Antibody variants against the sulfur carrier ThiS

A phenylalanine just ahead of a glycine-rich tail is the only aromatic residue at this site on the target, sulfur carrier protein ThiS from Bacillota. The binder is an antibody Fv. Every structure and binding outcome described here is computed, and none is measured.

Target sequence: MITINGNKIVDADNIKLSDFLKREGYNFSMIAVECNGSIVPKTAYEEKLLEDGDSLEVVSFVGGG

Starting antibody: VH: EVTLKESGPALVKPTQTLTLTCTFSGFSLATYAMNAGWIRQPPGKALEWLANINTNDDKHYNPSLKNRLTISKDTSKNQVVLTMTNMDPVDTATYYCARLRRLALDVWGQGTMVTVSS VL: DIQMTQSPSSLSASVGDRVTITCLASEDIDHLLAWYQQKPGKAPKLLIYAAASLQSGVPSRFSGSGSGTDYTLTISSLQPEDFATYYCQQAYSTAWTFGGGTKVEIK

Computed backbone of the complex, before any changes:
């Protein structure tokens, strides 16, 4: 079980973070991801495997400030 | 509707340990994680972050206070607990708990005033 | 530790004025900045998360902008109920920090 933005999600472990973000429709250039209290750099999205018990915070930036 | 309420002593003597409890109401653990933070505010001064805890027991502390702080949770009681050791008059403040969501504190308790004096 | 420098520390403005508050981070925080409003004797209230995302229930006269180290809260037309202290807060590091606050007074 994975937690994302305070919501519990089942059946999301053992997939790549990049595949999860694509599935959810995120634009990688317009988001930040924190996993278990540490910011995940965008260069690590393709490598990071979501594990059971991971806590994610994903935020999308609204267009340009 | 989620609400948070702080509880604990209003008066603590120097050197004593403060224990504060934050109780979540209107909250379903089947759907939502119990992610929380503690923040304090001395009278007339700025907000100061103390600690965060998330549902997987990841804990982060203000580095200047980390030797004095312990955060824990009791999901059976919908509670998050902060313990702060070796209290000093400079620790006199209003203590808030708040829900962490989207890397922000979106629901706050009303706060509890803690006075540290002899 | 990431230092958040908030300016001005206080300001006075008239109802209807456009008010701008700035927050400077000591390093790039990649849009991970929140804005809070606090009225005397009350808990803070979240206004803006992720630099520019408006929290539900917050009036549209509030907006946030910025990137990198430089962030701004704007109140497009100040209302009497906006008399409060405003705080920014970074969530980029594991050690969250708040700005020193900006007190907004109505003339």
């Amino acid at each position: 079980m994975i937690t994302i933005n305070g919501n519990k999600i089942v059946d999301a472990d053992n997939i790549k973070l990049s595949d999860f973000l694509k599935r959810e429709g995120y634009n990688f250039s317009m988001i930040a991801v924190e996993c278990n209290g540490s910011i995940v750099p965008k260069t690590a999205y393709e490598e990071k495997l979501l594990e059971d018990g991971d806590s994610l915070e994903v935020v999308s930036f609204v267009g340009g400030g | 509707e989620v609400t948070l309420k702080e509880s604990g002593p209003a008066l603590v003597k120097p050197t004593q340990t403060l224990t504060l409890t934050c109780t979540f109401s209107g909250f379903s653990l089947a759907t939502y994680a119990m992610n929380a933070g503690w923040i304090r505010q001395p009278p007339g001064k700025a907000l100061e972050w103390l600690a965060n805890i998330n549902t997987n027991d990841d804990k982060h502390y203000n580095p200047s206070l980390k030797n004095r702080l312990t955060i824990s949770k009791d999901t059976s009681k919908n509670q998050v607990v902060l313990t702060m050791t070796n209290m000093d008059p400079v620790d006199t403040a209003t203590y808030y708990c708040a829900r962490l969501r989207r890397l922000a504190l979106d629901v706050w308790g009303q706060g509890t005033m803690v006075t540290v004096s002899s | 530790d990431i230092q958040m420098t908030q300016s001005p520390s206080s300001l006075s403005a008239s109802v209807g004025d456009r008010v701008t508050i700035t927050c400077l981070a000591s390093e790039d925080i990649d849009h991970l900045l929140a804005w809070y409003q606090q009225k005397p004797g009350k808990a803070p209230k979240l206004l803006i998360y992720a630099a520019a995302s408006l929290q539900s229930g917050v009036p549209s006269r509030f907006s946030g902008s910025g990137s990198g180290t430089d962030y701004t809260l704007t109140i497009s037309s100040l209302q009497p109920e906006d008399f409060a202290t405003y705080y920014c807060q970074q969530a980029y590091s594991t050690a969250w920090t708040f700005g020193g606050g900006t007190k907004v007074e109505i003339k």

Antibody residues carry H: for the heavy chain or L: for the light chain, while target residues have no prefix. Numbering is sequential along each chain. Each trial mutates the incumbent, the best design so far, and is judged against it.

Does H:p.Leu103Val strengthen, weaken or preserve binding to the target?

Prediction: It strengthens binding, by this estimate, and becomes the incumbent. The starting antibody cannot be placed reliably on ThiS. With valine at this CDR-H3 position, a pose emerges in which H:Val103 rests against Glu34 and hydrogen-bonds to it through the backbone. The shorter side chain may let the loop settle close enough for that bond.

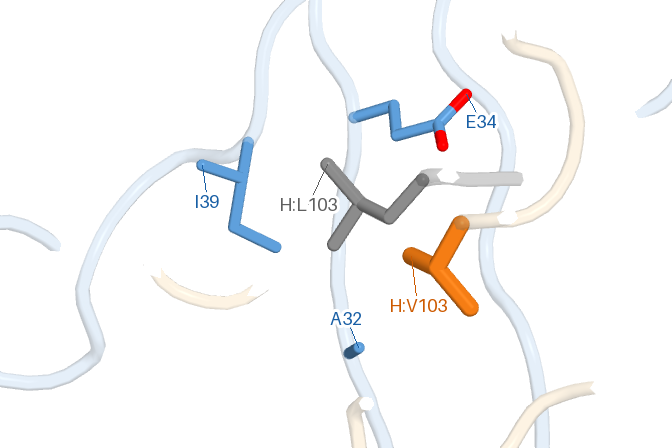
H:p.Leu103Val near Ala32, Glu34 and Ile39, with the old binder laid onto the new pose, the old side chain gray, the new one orange and target residues blue. Here and below, any dashes link polar atoms that lie close in one sampled model; some don't hold up in repeat predictions, and the text doesn't count them.

Is this binder improved by L:p.Asp30Thr/L:p.Tyr49Gln?

Prediction: It appears not; binding worsens sharply. In CDR-L1, L:Asp30 forms a salt bridge with Lys42 and touches Phe61, while the framework residue L:Tyr49 lies against Val59. The variant has no dependable pose. Losing the charge, the ring or both could be responsible.

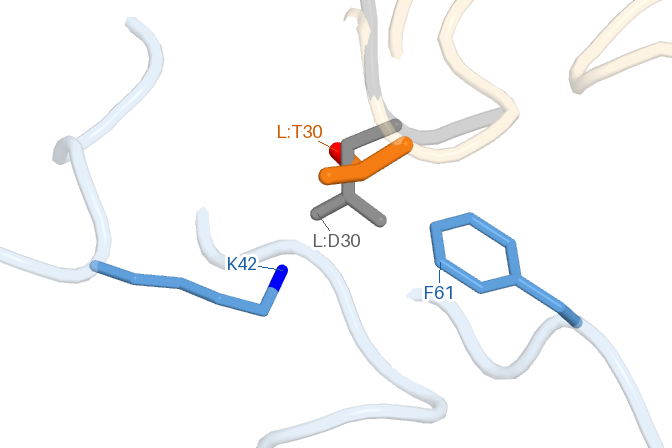
L:p.Asp30Thr with Lys42 and Phe61.

Is binding gained or reduced with L:p.His31Met/L:p.Ala52Tyr?

Prediction: Greatly reduced. L:His31 in CDR-L1 leans on Phe61, and L:Ala52 in CDR-L2 grazes Val62. After both mutations, the model finds no convincing placement. Methionine may be a poor substitute for the histidine ring, or tyrosine may crowd the target's tail.

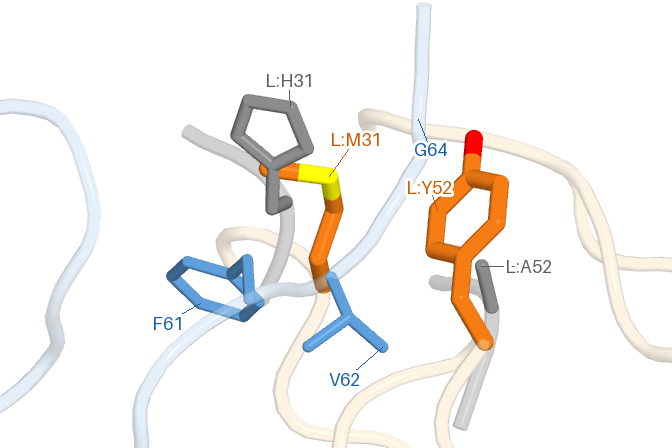
L:p.His31Met/L:p.Ala52Tyr beside Phe61, Val62 and Gly64.

If the incumbent acquires H:p.Thr55Glu, which way does binding move?

Prediction: Steeply downward, most likely. H:Thr55 in CDR-H2 only brushes Asn36, yet glutamate here leaves the complex without a reliable pose. So slight a contact does not explain the loss, though added negative charge may be unwelcome near an acidic part of the target.

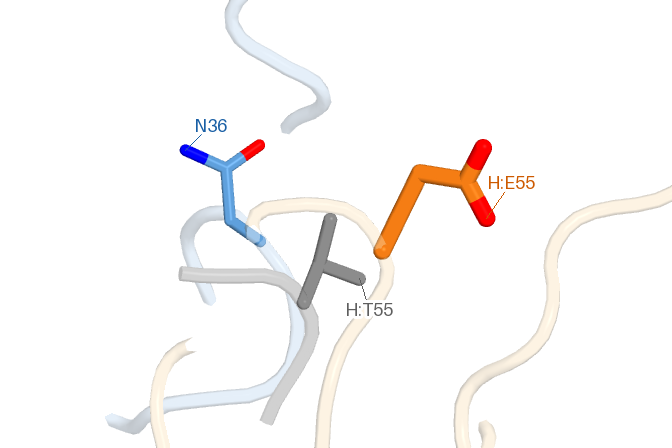
H:p.Thr55Glu next to Asn36.

Where does the H:p.Asn54Gln variant stand relative to the incumbent?

Prediction: Behind it. Both amides hydrogen-bond to Ser38 from CDR-H2, but with glutamine, H:Ala33 loses its contact with Asn36. Keeping the bond with a longer side chain may nudge the neighbouring loop away.

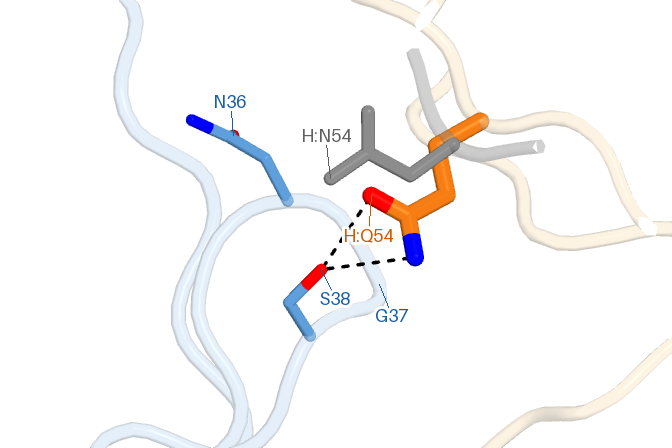
H:p.Asn54Gln with Asn36, Gly37 and Ser38.

What is the best estimate for L:p.His31Ala: stronger, weaker or preserved binding?

Prediction: Weaker, by this estimate. Alanine still touches Phe61, but the pose shifts. H:Asn54 trades its hydrogen bond to Ser38 for contact with Asn36, H:Ala33 leaves Asn36, and H:Asn35 stops packing against Gly37. A new backbone hydrogen bond from H:Arg102 to Glu57 and contact between L:Ala50 and Phe61 apparently do not compensate. Histidine may help hold the whole antibody in register.

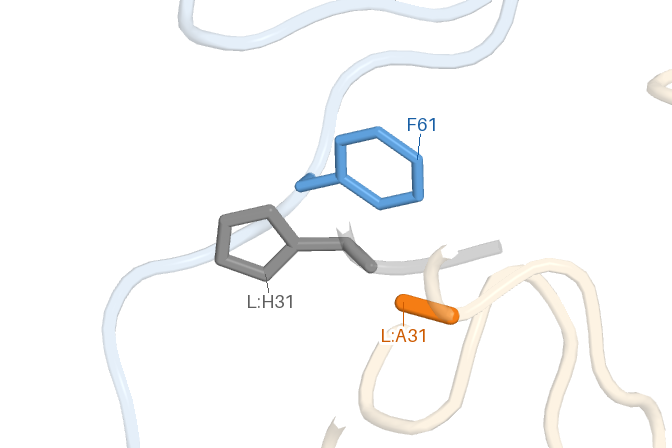
L:p.His31Ala beside Phe61.

Does L:p.His31Ile improve the binder?

Prediction: It appears not; binding is far worse. Replacing the histidine that meets Phe61 leaves no trustworthy pose. Together with the alanine result, this suggests that a nonpolar side chain is not enough, and that histidine's flat shape or polarity matters.

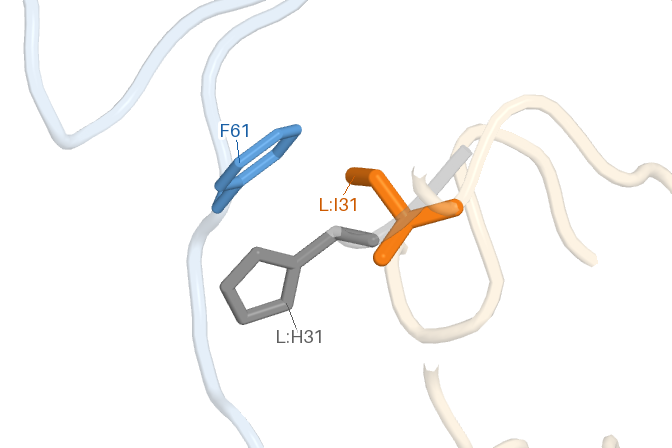
L:p.His31Ile beside Phe61.

With H:p.Ala33Leu, is binding gained or reduced?

Prediction: Neither; it is about unchanged, and the incumbent stays. In CDR-H1, alanine touches Asn36, whereas leucine also reaches Gly37, Ser55 and Glu57, and H:Asn54 gains contact with Gly37. Laying hydrocarbon over this largely polar patch probably earns little, despite the wider contact.

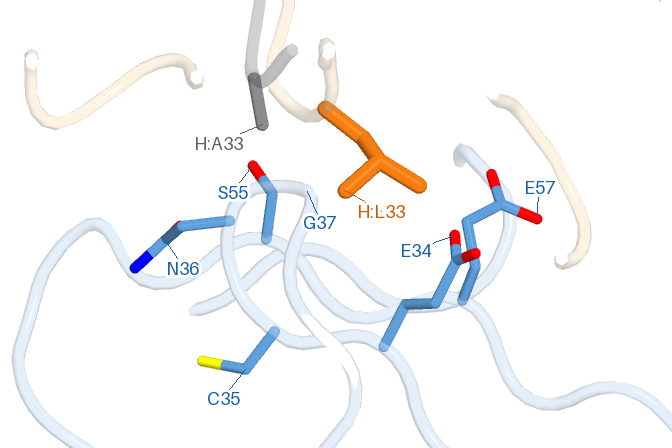
H:p.Ala33Leu among Asn36, Gly37, Ser55 and Glu57.

Suppose the incumbent acquires H:p.Leu100Phe/L:p.Ala50Phe; in which direction does binding move?

Prediction: Strongly upward, most likely, and both mutations are carried forward. H:Leu100 in CDR-H3 only skims Glu34 and Gly37, while its replacement sits against Ile39. L:Ala50 in CDR-L2 hardly reaches Val59 and Phe61, while L:Phe50 covers Ile31, Ala32, Val59, Ser60 and Phe61. H:Arg102 also gains a salt bridge with Glu57, although packing lapses between H:Val103 and Glu34, L:Asp30 and Phe61, and L:Leu32 and Ala32. The rings plausibly fill gaps over nonpolar surface, but neither can be credited alone.

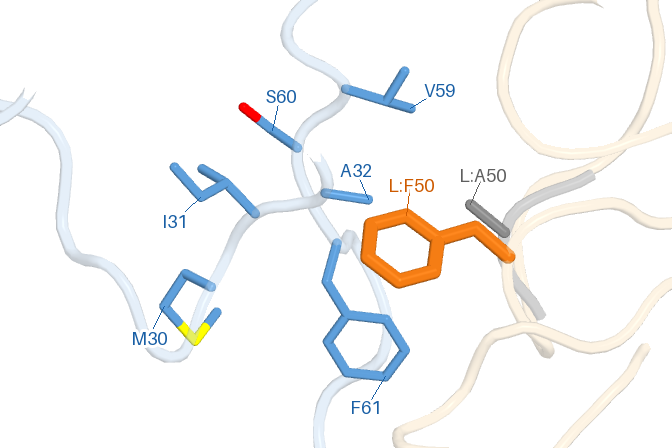
L:p.Ala50Phe with Ile31, Ala32, Val59, Ser60 and Phe61.

Where does H:p.Ala33His/H:p.Arg102Leu stand against this new incumbent?

Prediction: Far behind it. H:His33 touches Ser55 where alanine meets Asn36. In CDR-H3, H:Leu102 keeps the backbone hydrogen bond to Glu34 and the contact with Val59, but merely rests against Glu57. Losing the salt bridge is a likely cost, though the histidine may contribute.

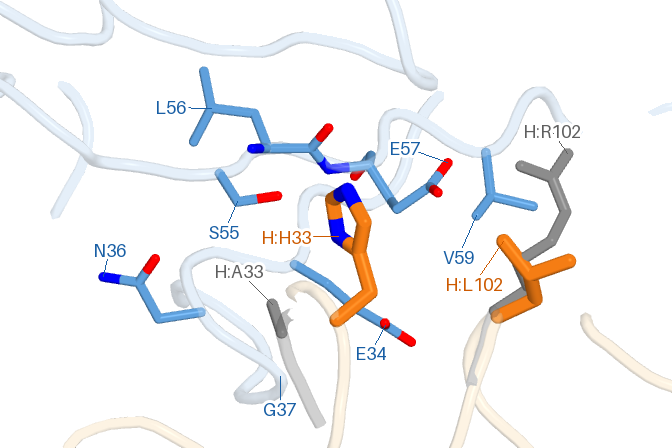
H:p.Ala33His/H:p.Arg102Leu with Glu34, Asn36, Ser55, Glu57 and Val59.

Is H:p.Phe100Trp/H:p.Arg101Leu expected to strengthen, weaken or preserve binding?

Prediction: It weakens binding greatly, by this estimate. Tryptophan exchanges packing against Ile39 for a hydrogen bond to Glu34, and H:Val103 regains its packing with Glu34. H:Arg101 forms a salt bridge with Glu57, whereas leucine finds no lasting partner. The lost charge pair, the lost nonpolar contact or both seem to outweigh the gains.

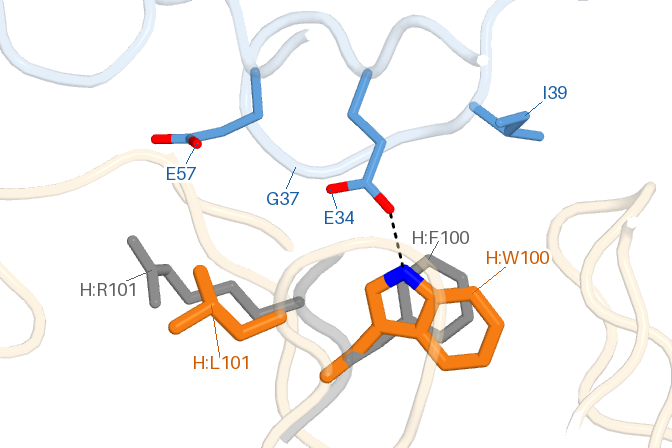
H:p.Phe100Trp/H:p.Arg101Leu near Glu34, Gly37, Ile39 and Glu57.

Is the antibody improved by H:p.Thr55Ser/L:p.Tyr49Phe?

Prediction: It appears not; little changes, and the pair is not kept. Serine brushes Asn36 as threonine does, and phenylalanine meets Val59 as tyrosine does. The threonine methyl and tyrosine hydroxyl both look dispensable.

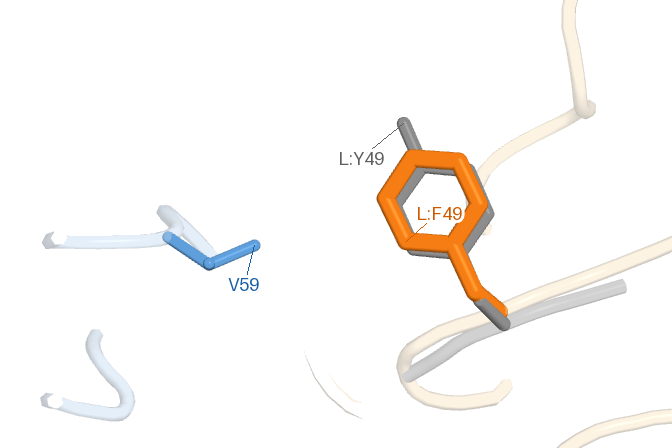
L:p.Tyr49Phe beside Val59.

Does H:p.Arg102Phe bring a gain or a reduction in binding?

Prediction: A reduction. The backbone hydrogen bond to Glu34 and the contact with Val59 survive, but the ring lies against Glu57 without pairing with its charge. Because this mutation comes alone, it points more directly to the value of the arginine's salt bridge.

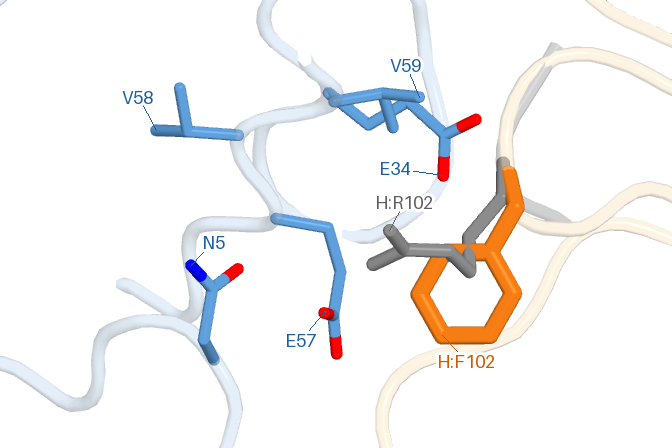
H:p.Arg102Phe with Glu34, Glu57 and Val59.

Which way does binding move if the incumbent takes on H:p.Asn35Phe?

Prediction: Far downward, most likely. H:Asn35 in CDR-H1 nestles against Gly37 and hydrogen-bonds to its backbone. Phenylalanine touches Gly37 and Ser38, but its ring cannot make that bond. The target backbone here seems to suit a small polar partner.

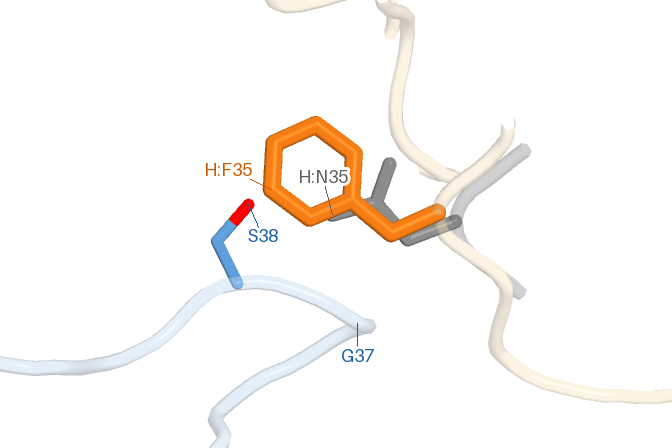
H:p.Asn35Phe next to Gly37 and Ser38.

How does H:p.Arg102Asp/L:p.Tyr49Ser stand relative to the incumbent?

Prediction: A long way behind. Aspartate keeps the backbone hydrogen bond to Glu34, but gives up arginine's salt bridge and Val59 contact and puts negative charge close to Glu34 and Glu57. H:Arg101 loses its own bridge to Glu57, and L:Ser49 lacks tyrosine's contact with Val59. Repulsion and lost packing may both contribute.

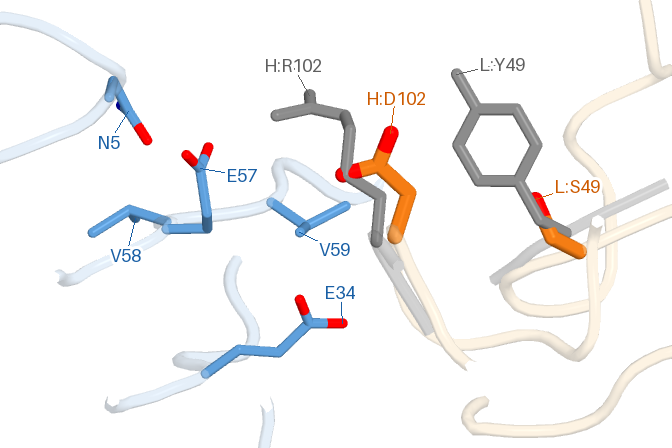
H:p.Arg102Asp/L:p.Tyr49Ser with Glu34, Glu57 and Val59.

Does L:p.Ser53Tyr strengthen, weaken or preserve binding?

Prediction: It weakens binding severely, by this estimate. L:Ser53 in CDR-L2 only grazes Ser60 and Val62. Tyrosine hydrogen-bonds to their backbones and leans on Phe61, while H:Phe100 gains contact with Glu34. These contacts look favorable and do not explain the result.

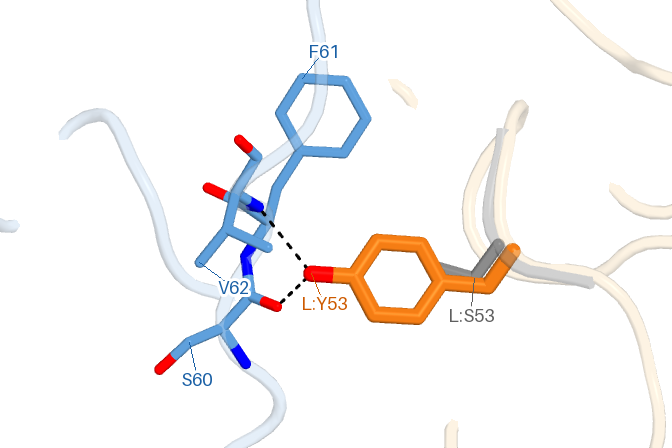
L:p.Ser53Tyr alongside Ser60, Phe61 and Val62.

Is this binder improved by L:p.Ala91Phe?

Prediction: It appears so, and the variant becomes the incumbent. Like alanine, phenylalanine at this CDR-L3 position scarcely reaches Ile39. The gains lie elsewhere: H:Asn35 adds a hydrogen bond to Ser38, and H:Phe100 settles against Glu34. The ring may act indirectly by bracing the heavy-chain loops.

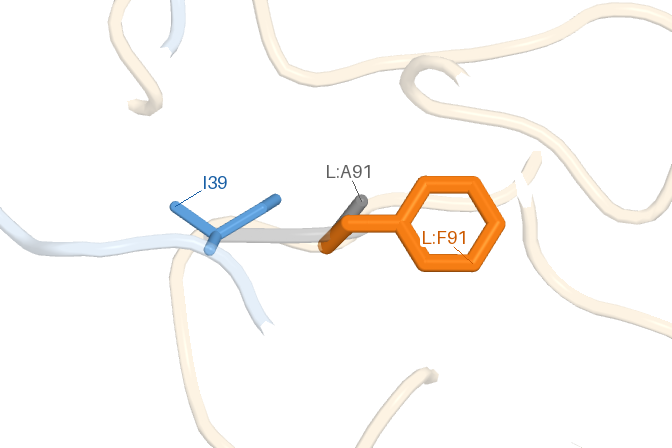
L:p.Ala91Phe near Ile39.

Is binding gained or reduced with L:p.Leu32Trp?

Prediction: Heavily reduced, so leucine stays. Both side chains meet Ile39 from CDR-L1, and the contacts offer no explanation. Tryptophan may simply be too bulky for the space.

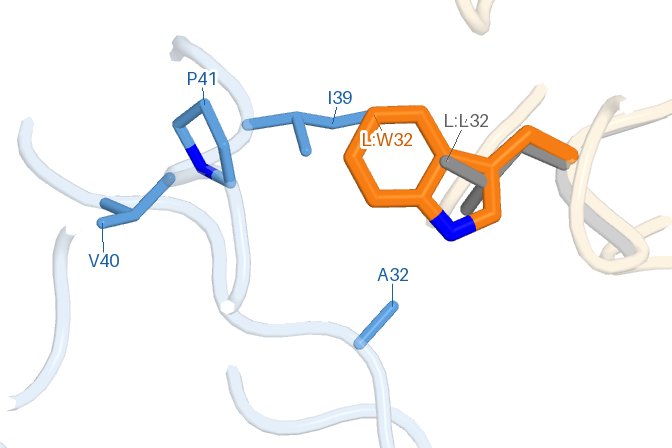
L:p.Leu32Trp with Ala32, Ile39, Val40 and Pro41.

The best design overall carries H:p.Leu100Phe/H:p.Leu103Val/L:p.Ala50Phe/L:p.Ala91Phe. It is predicted to bind far better than the starting antibody, and its interface is modelled with confidence.

Final antibody: VH: EVTLKESGPALVKPTQTLTLTCTFSGFSLATYAMNAGWIRQPPGKALEWLANINTNDDKHYNPSLKNRLTISKDTSKNQVVLTMTNMDPVDTATYYCARFRRVALDVWGQGTMVTVSS VL: DIQMTQSPSSLSASVGDRVTITCLASEDIDHLLAWYQQKPGKAPKLLIYFAASLQSGVPSRFSGSGSGTDYTLTISSLQPEDFATYYCQQFYSTAWTFGGGTKVEIK

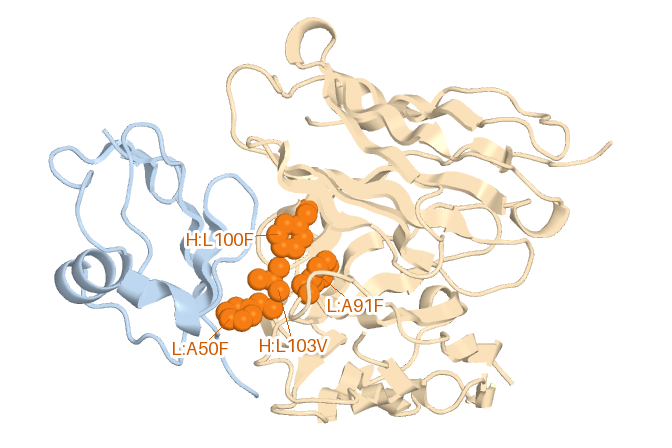
The whole final complex, with the target pale blue, the antibody pale orange and side chains that differ from the start as orange spheres.

What, then, does ThiS want from a binder?

The predictions favor a positively charged CDR-H3 facing the target's glutamates. H:Arg101 and H:Arg102 pair with Glu57, while the backbone at H:Arg102 and H:Val103 bonds to Glu34, with valine preferred to leucine. On the nonpolar surface they favor aromatic rings: H:Phe100 against Ile39 together with L:Phe50 across Ile31, Ala32 and Val59 to Phe61, and tyrosine or phenylalanine at L:49 against Val59. L:Phe91 seems to lend indirect support.

Around this core, the favored design keeps short amides at H:Asn35 and H:Asn54 for hydrogen bonds to the Gly37 and Ser38 loop, L:His31 against Phe61, L:Leu32 against Ile39, and the acidic L:Asp30 opposite Lys42.

The predictions argue against removing the positive charge at H:102, placing glutamate at H:55, lengthening H:Asn54, or exchanging L:His31 for an aliphatic side chain. They also disfavor the large rings tried at H:35, L:32 and L:53. Extra contact alone is a poor guide, since a side chain can touch more of ThiS while predicted binding stays flat or falls.